# Substitutions in a minibinder designed against TsaE

The target is the tRNA threonylcarbamoyladenosine biosynthesis protein TsaE from Sphingorhabdus.

Target sequence: MIVRTEAEMERLGFDLAGRVGPGQLVTLSGPLGAGKTVLSRAILRALGFDGDVSSPTYAIIHEYDEPAMRMPVVHADLYRLKAPGELYELGLFDDQASLKLVEWPEMGGQALLRVDVAITITPLADGSREVTINEKGM

Starting binder: PTFAERLVAAVVAAWRQGRDPGISPEKAARQEIRLRRNLALFIRHQREAGLSREEIKAGVRLFAEEFFEHNKVKGYRLDLANV

A model of the two together, with the target as the first chain:
């Protein structure tokens, strides 16, 4: 699909939030500036988070577990990851109930074997985004 | 304690000073575990990249600012000069 504005990306994130559940793994691929964090923020807002969302660049993992949220969320940015085994050191998978939103999933290698929703965002020459969504059956 | 251990201890102390006053004990425990785990990995990456102690301290400050902002940690003082 083609997404032309940040508002359209936000609407997509809202729709995606209706299709995800606790414990699922959602991956967001694309180059820097593609809109991965905009989409992650939209999903988090739709799940009930009412605050600022930025990519966890240095900390790699941010947890979202406010009482108003439909489910707890772990937001991870793997750009700085040096080896897939570090995901276990960081405890990304420790909380079985959390929805995982993982940016730069290619850095996670074999540790990310079971992806429930794979999202790819490709910037186009006109400034729009081509978004591909692959959903595994539940 | 090692240089890395002293850095982690300094950041954890600042976290304790400034942690969200409304936080439950269970959530606070999870935040501390996350902080220690992720900061240790971050410092290891900086050391493996060959960064100087001053460069590592600067990076640790950026890490702490990001982590603290996310977790509503405010009113802390983080002083790494003597680590």
């Amino acid at each position: 699909m083609i997404v032309r504005t940040e508002a359209e990306m936000e609407r997509l994130g809202f729709d995606l939030a209706g299709r995800v559940g606790p414990g699922q793994l959602v991956t967001l691929s694309g180059p820097l500036g593609a809109g991965k964090t905009v989409l992650s923020r939209a999903i988090l807002r739709a799940l009930g988070f009412d605050g600022d969302v930025s990519s966890p660049t240095y900390a790699i993992i941010h947890e979202y577990d406010e009482p108003a949220m439909r489910m707890p969320v772990v937001h991870a940015d793997l750009y700085r990851l040096k080896a897939p085994g570090e995901l276990y050191e960081l405890g990304l998978f420790d909380d079985q109930a959390s929805l995982k939103l993982v940016e730069w999933p290619e850095m996670g290698g074999q540790a990310l074997l079971r992806v429930d929703v794979a999202i790819t965002i490709t910037p186009l020459a006109d400034g729009s985004r081509e978004v591909t969504i692959n959903e595994k059956g539940m | 304690p090692t240089f890395a251990e002293r850095l982690v201890a300094a950041v954890v102390a600042a976290w304790r000073q400034g942690r969200d006053p409304g936080i439950s004990p269970e959530k606070a425990a999870r935040q501390e575990i996350r902080l220690r785990r992720n900061l240790a990995l971050f410092i290891r990456h900086q050391r493996e990249a060959g960064l100087s102690r001053e460069e590592i301290k600067a990076g640790v400050r950026l890490f702490a600012e990001e982590f603290f902002e996310h977790n509503k940690v405010k009113g802390y003082r983080l002083d790494l000069a003597n680590v």

All structures described here, and every gain, loss or lack of change in binding, are computed rather than measured.

## Round 1: L62F and H70R

With L62F and H70R, both in the binder's third helix, predicted binding is greatly reduced. F62 lies against target Y58, as the leucine does. H70 contacts target H62 and Y64 and hydrogen bonds to the E63 backbone, whereas the longer arginine keeps only H62 and bonds to S54 instead. Binder N38 also loses its hydrogen bond to the target backbone, although binder K27 and R34 gain such bonds. The weakened hold on the target strand may be the cost, but neither substitution is isolated.

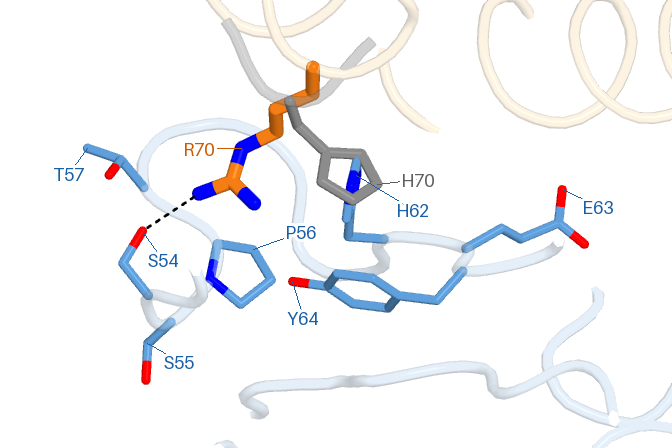
H70R beside target S54, S55, P56, T57, H62, E63 and Y64, with the old side chain gray, the new one orange and target residues blue. Each close-up shows one of several predicted models, with close polar atoms joined by dashes; only those that persist from model to model count as bonds in the text.

## Round 2: N38Q

N38Q, in the binder's second helix, improves predicted binding. The asparagine hydrogen bonds to the backbone of target A59 and touches L90. Glutamine keeps the L90 contact, bonds to the backbone of I60 and I61 instead, and also rests against I61. Its extra methylene probably brings the amide within better reach of the start of the target strand. This design becomes the incumbent, the best so far and the basis for further substitutions.

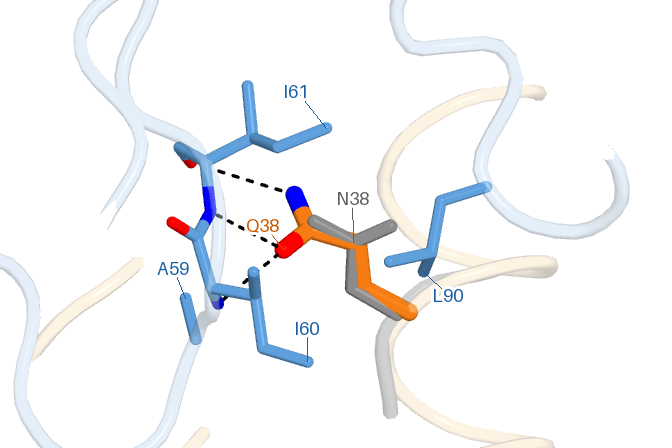
N38Q with target A59, I60, I61 and L90.

## Round 3: L62E and E66R

Predicted binding is reduced when L62E and E66R enter the third helix. Binder E66 fits against target P56, T57, Y58 and H62, and hydrogen bonds to the backbone from T57 to A59. Arginine retains only the Y58 contact, while E62 merely grazes that ring. A carboxylate can accept hydrogen bonds from a loop's backbone NH groups and arginine cannot, which plausibly explains part of the decline.

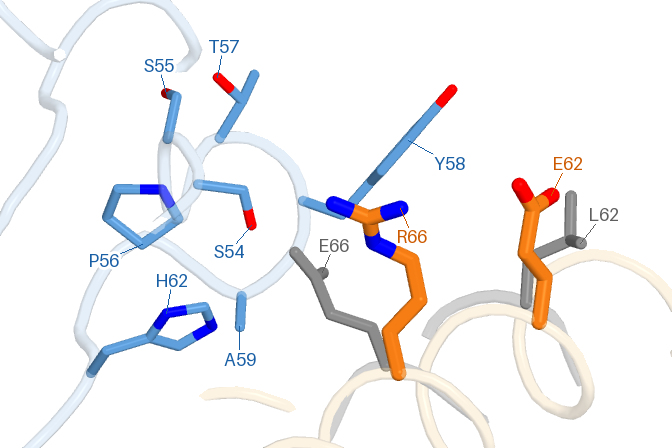
E66R and L62E with target S54, S55, P56, T57, Y58, A59 and H62.

## Round 4: R34S and L39G

The second-helix pair R34S and L39G yields improved predicted binding. R34 contacts target I61, forms a salt bridge with E63 and hydrogen bonds to the L90 and G91 backbone, whereas serine only brushes E63. Position 39 has no lasting target contact with either residue. Elsewhere, binder K27 settles against target D65, and binder K72 loses its salt bridge to target E66. These changes, mostly losses, do not explain the gain. Both substitutions join Q38 in the new incumbent.

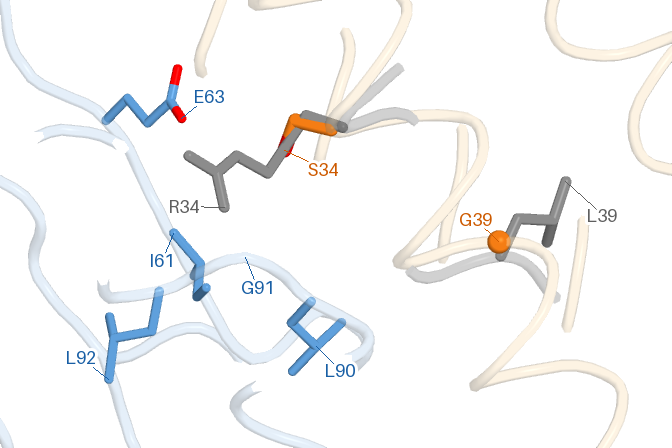
R34S and L39G with target I61, E63, L90, G91 and L92.

## Round 5: K27M and R37E

K27M and R37E, also in the second helix, sharply reduce predicted binding. Methionine stays against target D65 but cannot form the lysine's salt bridge. R37 lies along target L90 and pairs with D94, while glutamate makes only glancing contact with E89, L90 and G91. Removing positive charge and adding negative charge probably suits this acidic surface poorly. New salt bridges from binder R30 to target D95 and binder K72 to target E66 do not compensate.

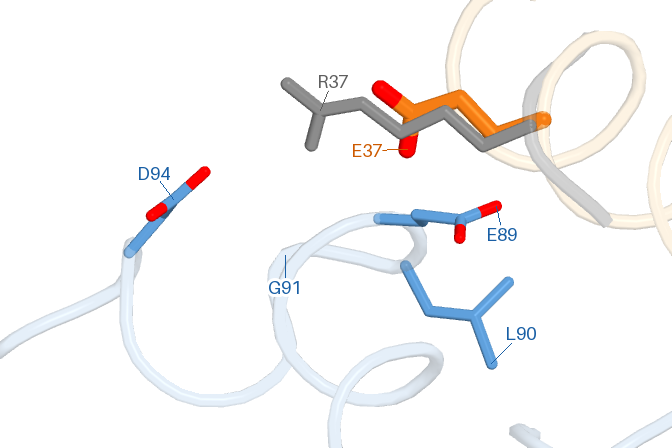
R37E with target E89, L90, G91 and D94.

## Round 6: Q38I and L41K

Combining Q38I with L41K leaves predicted binding greatly reduced. The variant cannot be placed reliably on the target, so its contacts are unknown. In the incumbent, Q38 bonds to the backbone of target I60 and I61, and L41 rests against target E86 and L90. Isoleucine has no side-chain hydrogen-bonding group, and lysine brings a charge to a position beside a target leucine. Either could be disruptive.

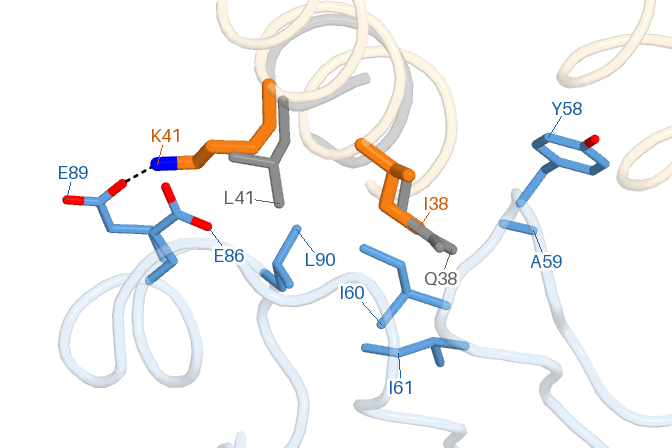
Q38I and L41K with target Y58, A59, I60, I61, E86, E89 and L90.

## Round 7: L62V and H70M

For L62V with H70M, predicted binding is reduced. Valine preserves the contact with target Y58. Methionine touches target P56 and H62 and bonds to H62 through its own backbone, but gives up the histidine's Y64 contact and E63 backbone bond. Binder E66 also loses contact with target H62. The Y64 and E63 interactions disappear in round 1 too, suggesting that a compact, polar ring suits this strand, although both rounds also alter position 62.

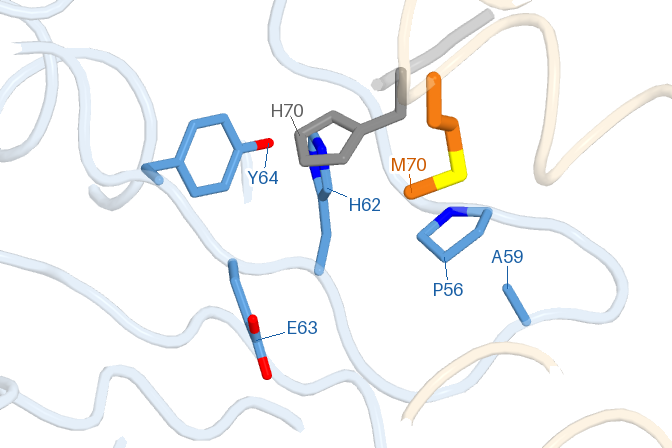
H70M with target P56, A59, H62, E63 and Y64.

## Round 8: K27H and H45D

A large reduction in predicted binding follows K27H and H45D in the second helix. H27 touches target D65 without forming a salt bridge. H45 sits against target K82 and E86 and hydrogen bonds to the latter. Aspartate keeps the K82 contact but places a negative charge near E86. Repulsion there and the lost bridge to D65 may both contribute, despite a regained salt bridge between binder K72 and target E66.

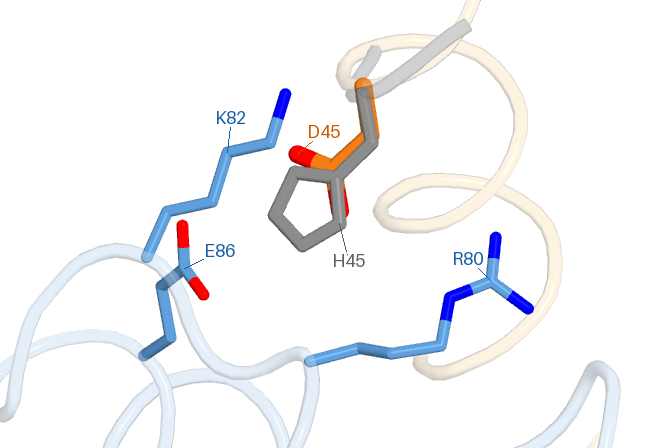
H45D with target R80, K82 and E86.

## Round 9: E66F

On its own, E66F reduces predicted binding. Phenylalanine still contacts target Y58, but loses P56, T57 and H62, along with all the glutamate's hydrogen bonds to the T57–A59 loop. This single substitution shows that binder position 66 matters in the model, most likely because contact with a neighboring aromatic ring cannot replace polar bonds to the loop.

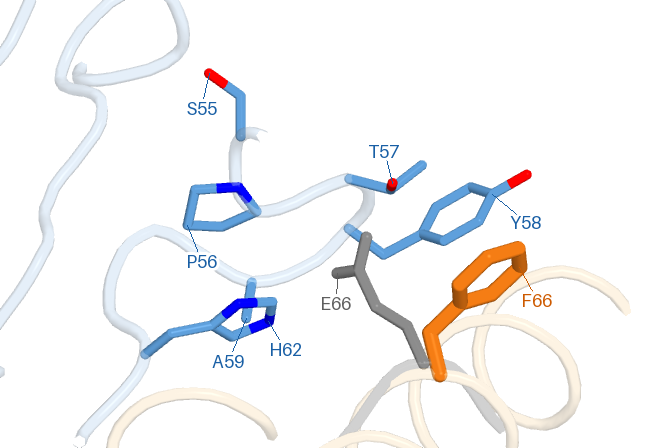
E66F with target S55, P56, T57, Y58, A59 and H62.

## Round 10: W15Y and G39L

Predicted binding is essentially unchanged by W15Y, in the first helix, and G39L. Neither position engages the target consistently, before or after. Binder K27 trades its salt bridge and close contact with target D65 for a hydrogen bond to that residue's backbone. Restoring L39 at no evident cost hints that R34S drives the gain in round 4, though W15Y keeps this from being a clean test. The incumbent retains W15 and G39.

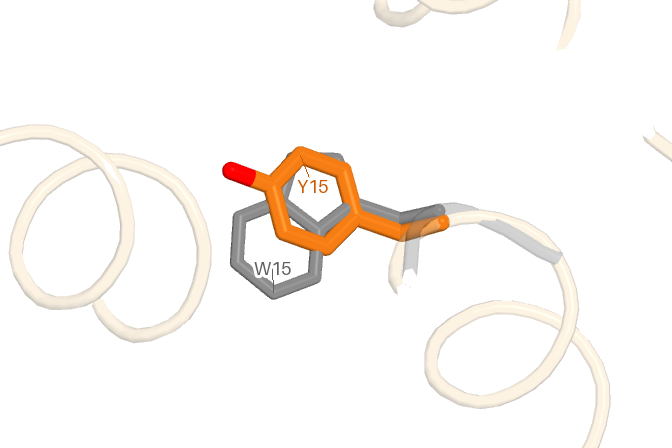
W15Y, with no target residue near enough to be drawn.

## Round 11: F42L and F63A

F42L and F63A, in the second and third helices, together reduce predicted binding. Both phenylalanines lie against target Y58, and F63 also reaches A59. L42 scarcely meets the tyrosine, while A63 keeps Y58 but loses A59. Binder E66 gains a hydrogen bond to target H62 but loses its Y58 contact and A59 backbone bond, and binder H45 loses close contact with target E86. The large rings probably enclose Y58 and help hold nearby side chains in place.

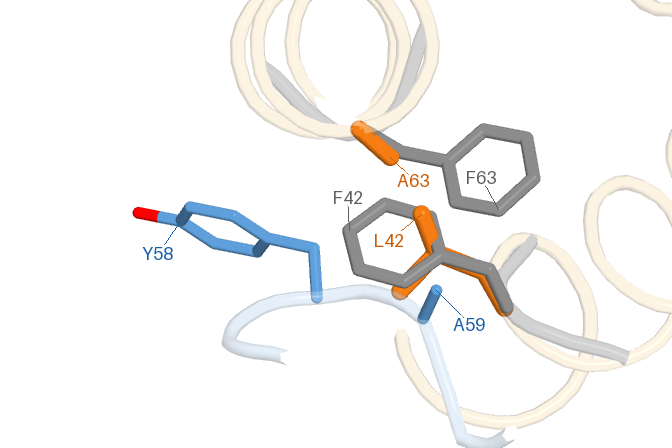
F63A and F42L with target Y58 and A59.

## Round 12: R37V and E66L

With R37V and E66L, predicted binding is strongly reduced. Valine maintains contact with target L90 but forfeits the salt bridge to D94. L66, like the phenylalanine of round 9, touches only Y58 and makes no hydrogen bonds to the loop. Binder K72 again pairs with target E66. The decline exceeds that for E66F alone, consistent with a further cost from losing R37, although the replacements at position 66 differ.

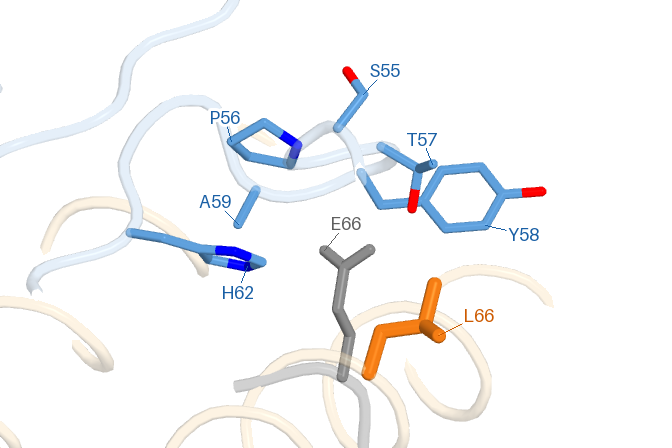
E66L with target S55, P56, T57, Y58, A59 and H62.

## Round 13: L62A and G75N

L62A and G75N leave predicted binding about the same. Even the small alanine contacts target Y58, and binder position 75, in a loop, has no persistent target contact as glycine or asparagine. The leucine's bulk appears dispensable here. Neither substitution is carried forward.

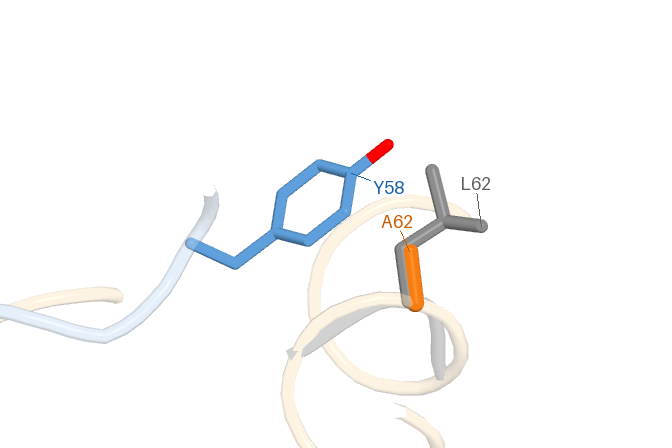
L62A with target Y58.

## Round 14: Q38R and E66W

Predicted binding is much reduced by Q38R with E66W. Arginine preserves the contacts with target I61 and L90 and the I61 backbone bond, but loses the bond to I60. Tryptophan lies against target P56, A59 and H62 without the glutamate's hydrogen bonds. Binder L62 and F63 lose target Y58, and binder H70 loses its E63 backbone bond, while binder K72 regains its salt bridge. The larger side chains may push the third helix out of position.

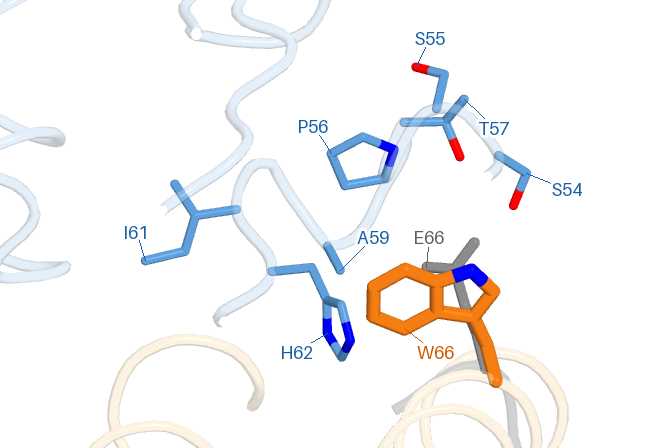
E66W with target S54, S55, P56, T57, A59, I61 and H62.

## Round 15: E69G and G75N

After E69G and G75N, predicted binding shows no appreciable change. Neither binder position 69, in the third helix, nor loop position 75 makes sustained contact with the target in either design, which probably explains the tolerance. The incumbent stays.

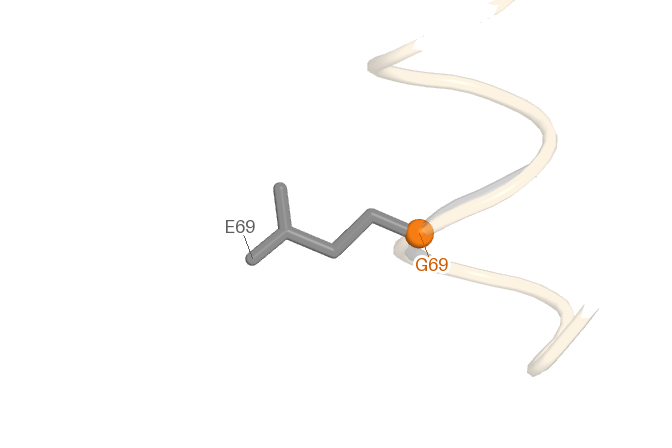
E69G, with no target residue in drawing range.

## Round 16: L62A

L62A alone leaves predicted binding effectively unchanged. Alanine touches target Y58 as leucine does, in agreement with round 13. This tolerance points toward the position 70 substitutions as the main cause of the losses in rounds 1 and 7, although F62 and V62 are never tested alone. The incumbent keeps L62.

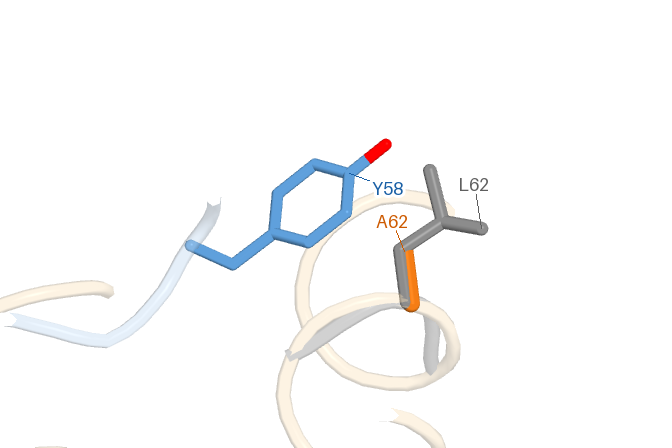
L62A beside target Y58.

## The final design: R34S, N38Q and L39G

The best design overall is the incumbent from round 4. Its predicted binding is greatly improved over the start, and its interface is modelled with confidence.

Final binder: PTFAERLVAAVVAAWRQGRDPGISPEKAARQEISLRRQGALFIRHQREAGLSREEIKAGVRLFAEEFFEHNKVKGYRLDLANV

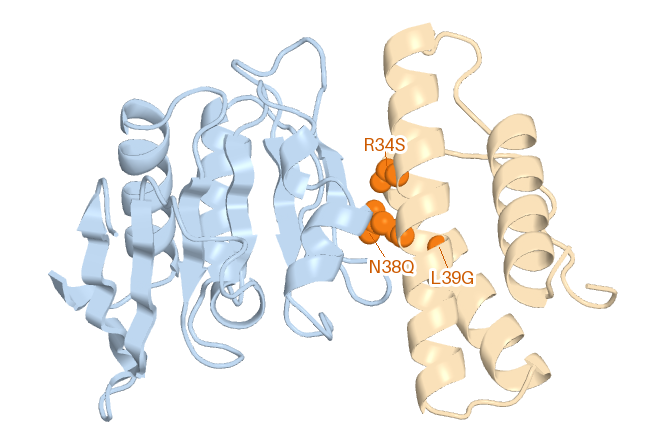
The final complex, with the target pale blue, the binder pale orange and side chains that differ from the start shown as orange spheres.

## What the predictions favor against TsaE

The predictions favor a binder that hydrogen bonds to the target's exposed backbone. Glutamate at binder position 66 serves the T57–A59 loop, and glutamine at 38 reaches I60 and I61 to better effect than asparagine. Each has support from a single substitution. Histidine at binder position 70 appears to suit the H62–Y64 strand.

Paired substitutions suggest further preferences. Binder F42 and F63 provide aromatic surfaces around target Y58, and binder L41 offers a nonpolar side chain to target L90. The target's acidic residues appear to favor positive or hydrogen-bond-donating partners: binder R37 for D94, H45 for E86 and, less clearly, K27 for D65. Binder R30 and R44 also form salt bridges, but remain untested.

The changes to avoid are nonpolar or positive side chains at binder position 66, acidic ones at 37 or 45, and shrinking both phenylalanines together. Binder positions 15, 39, 69 and 75 tolerate the residues tried, and 62 accepts alanine. More contacts are not always favored, since predicted binding improves in the design that trades the well-connected R34 for serine alongside L39G.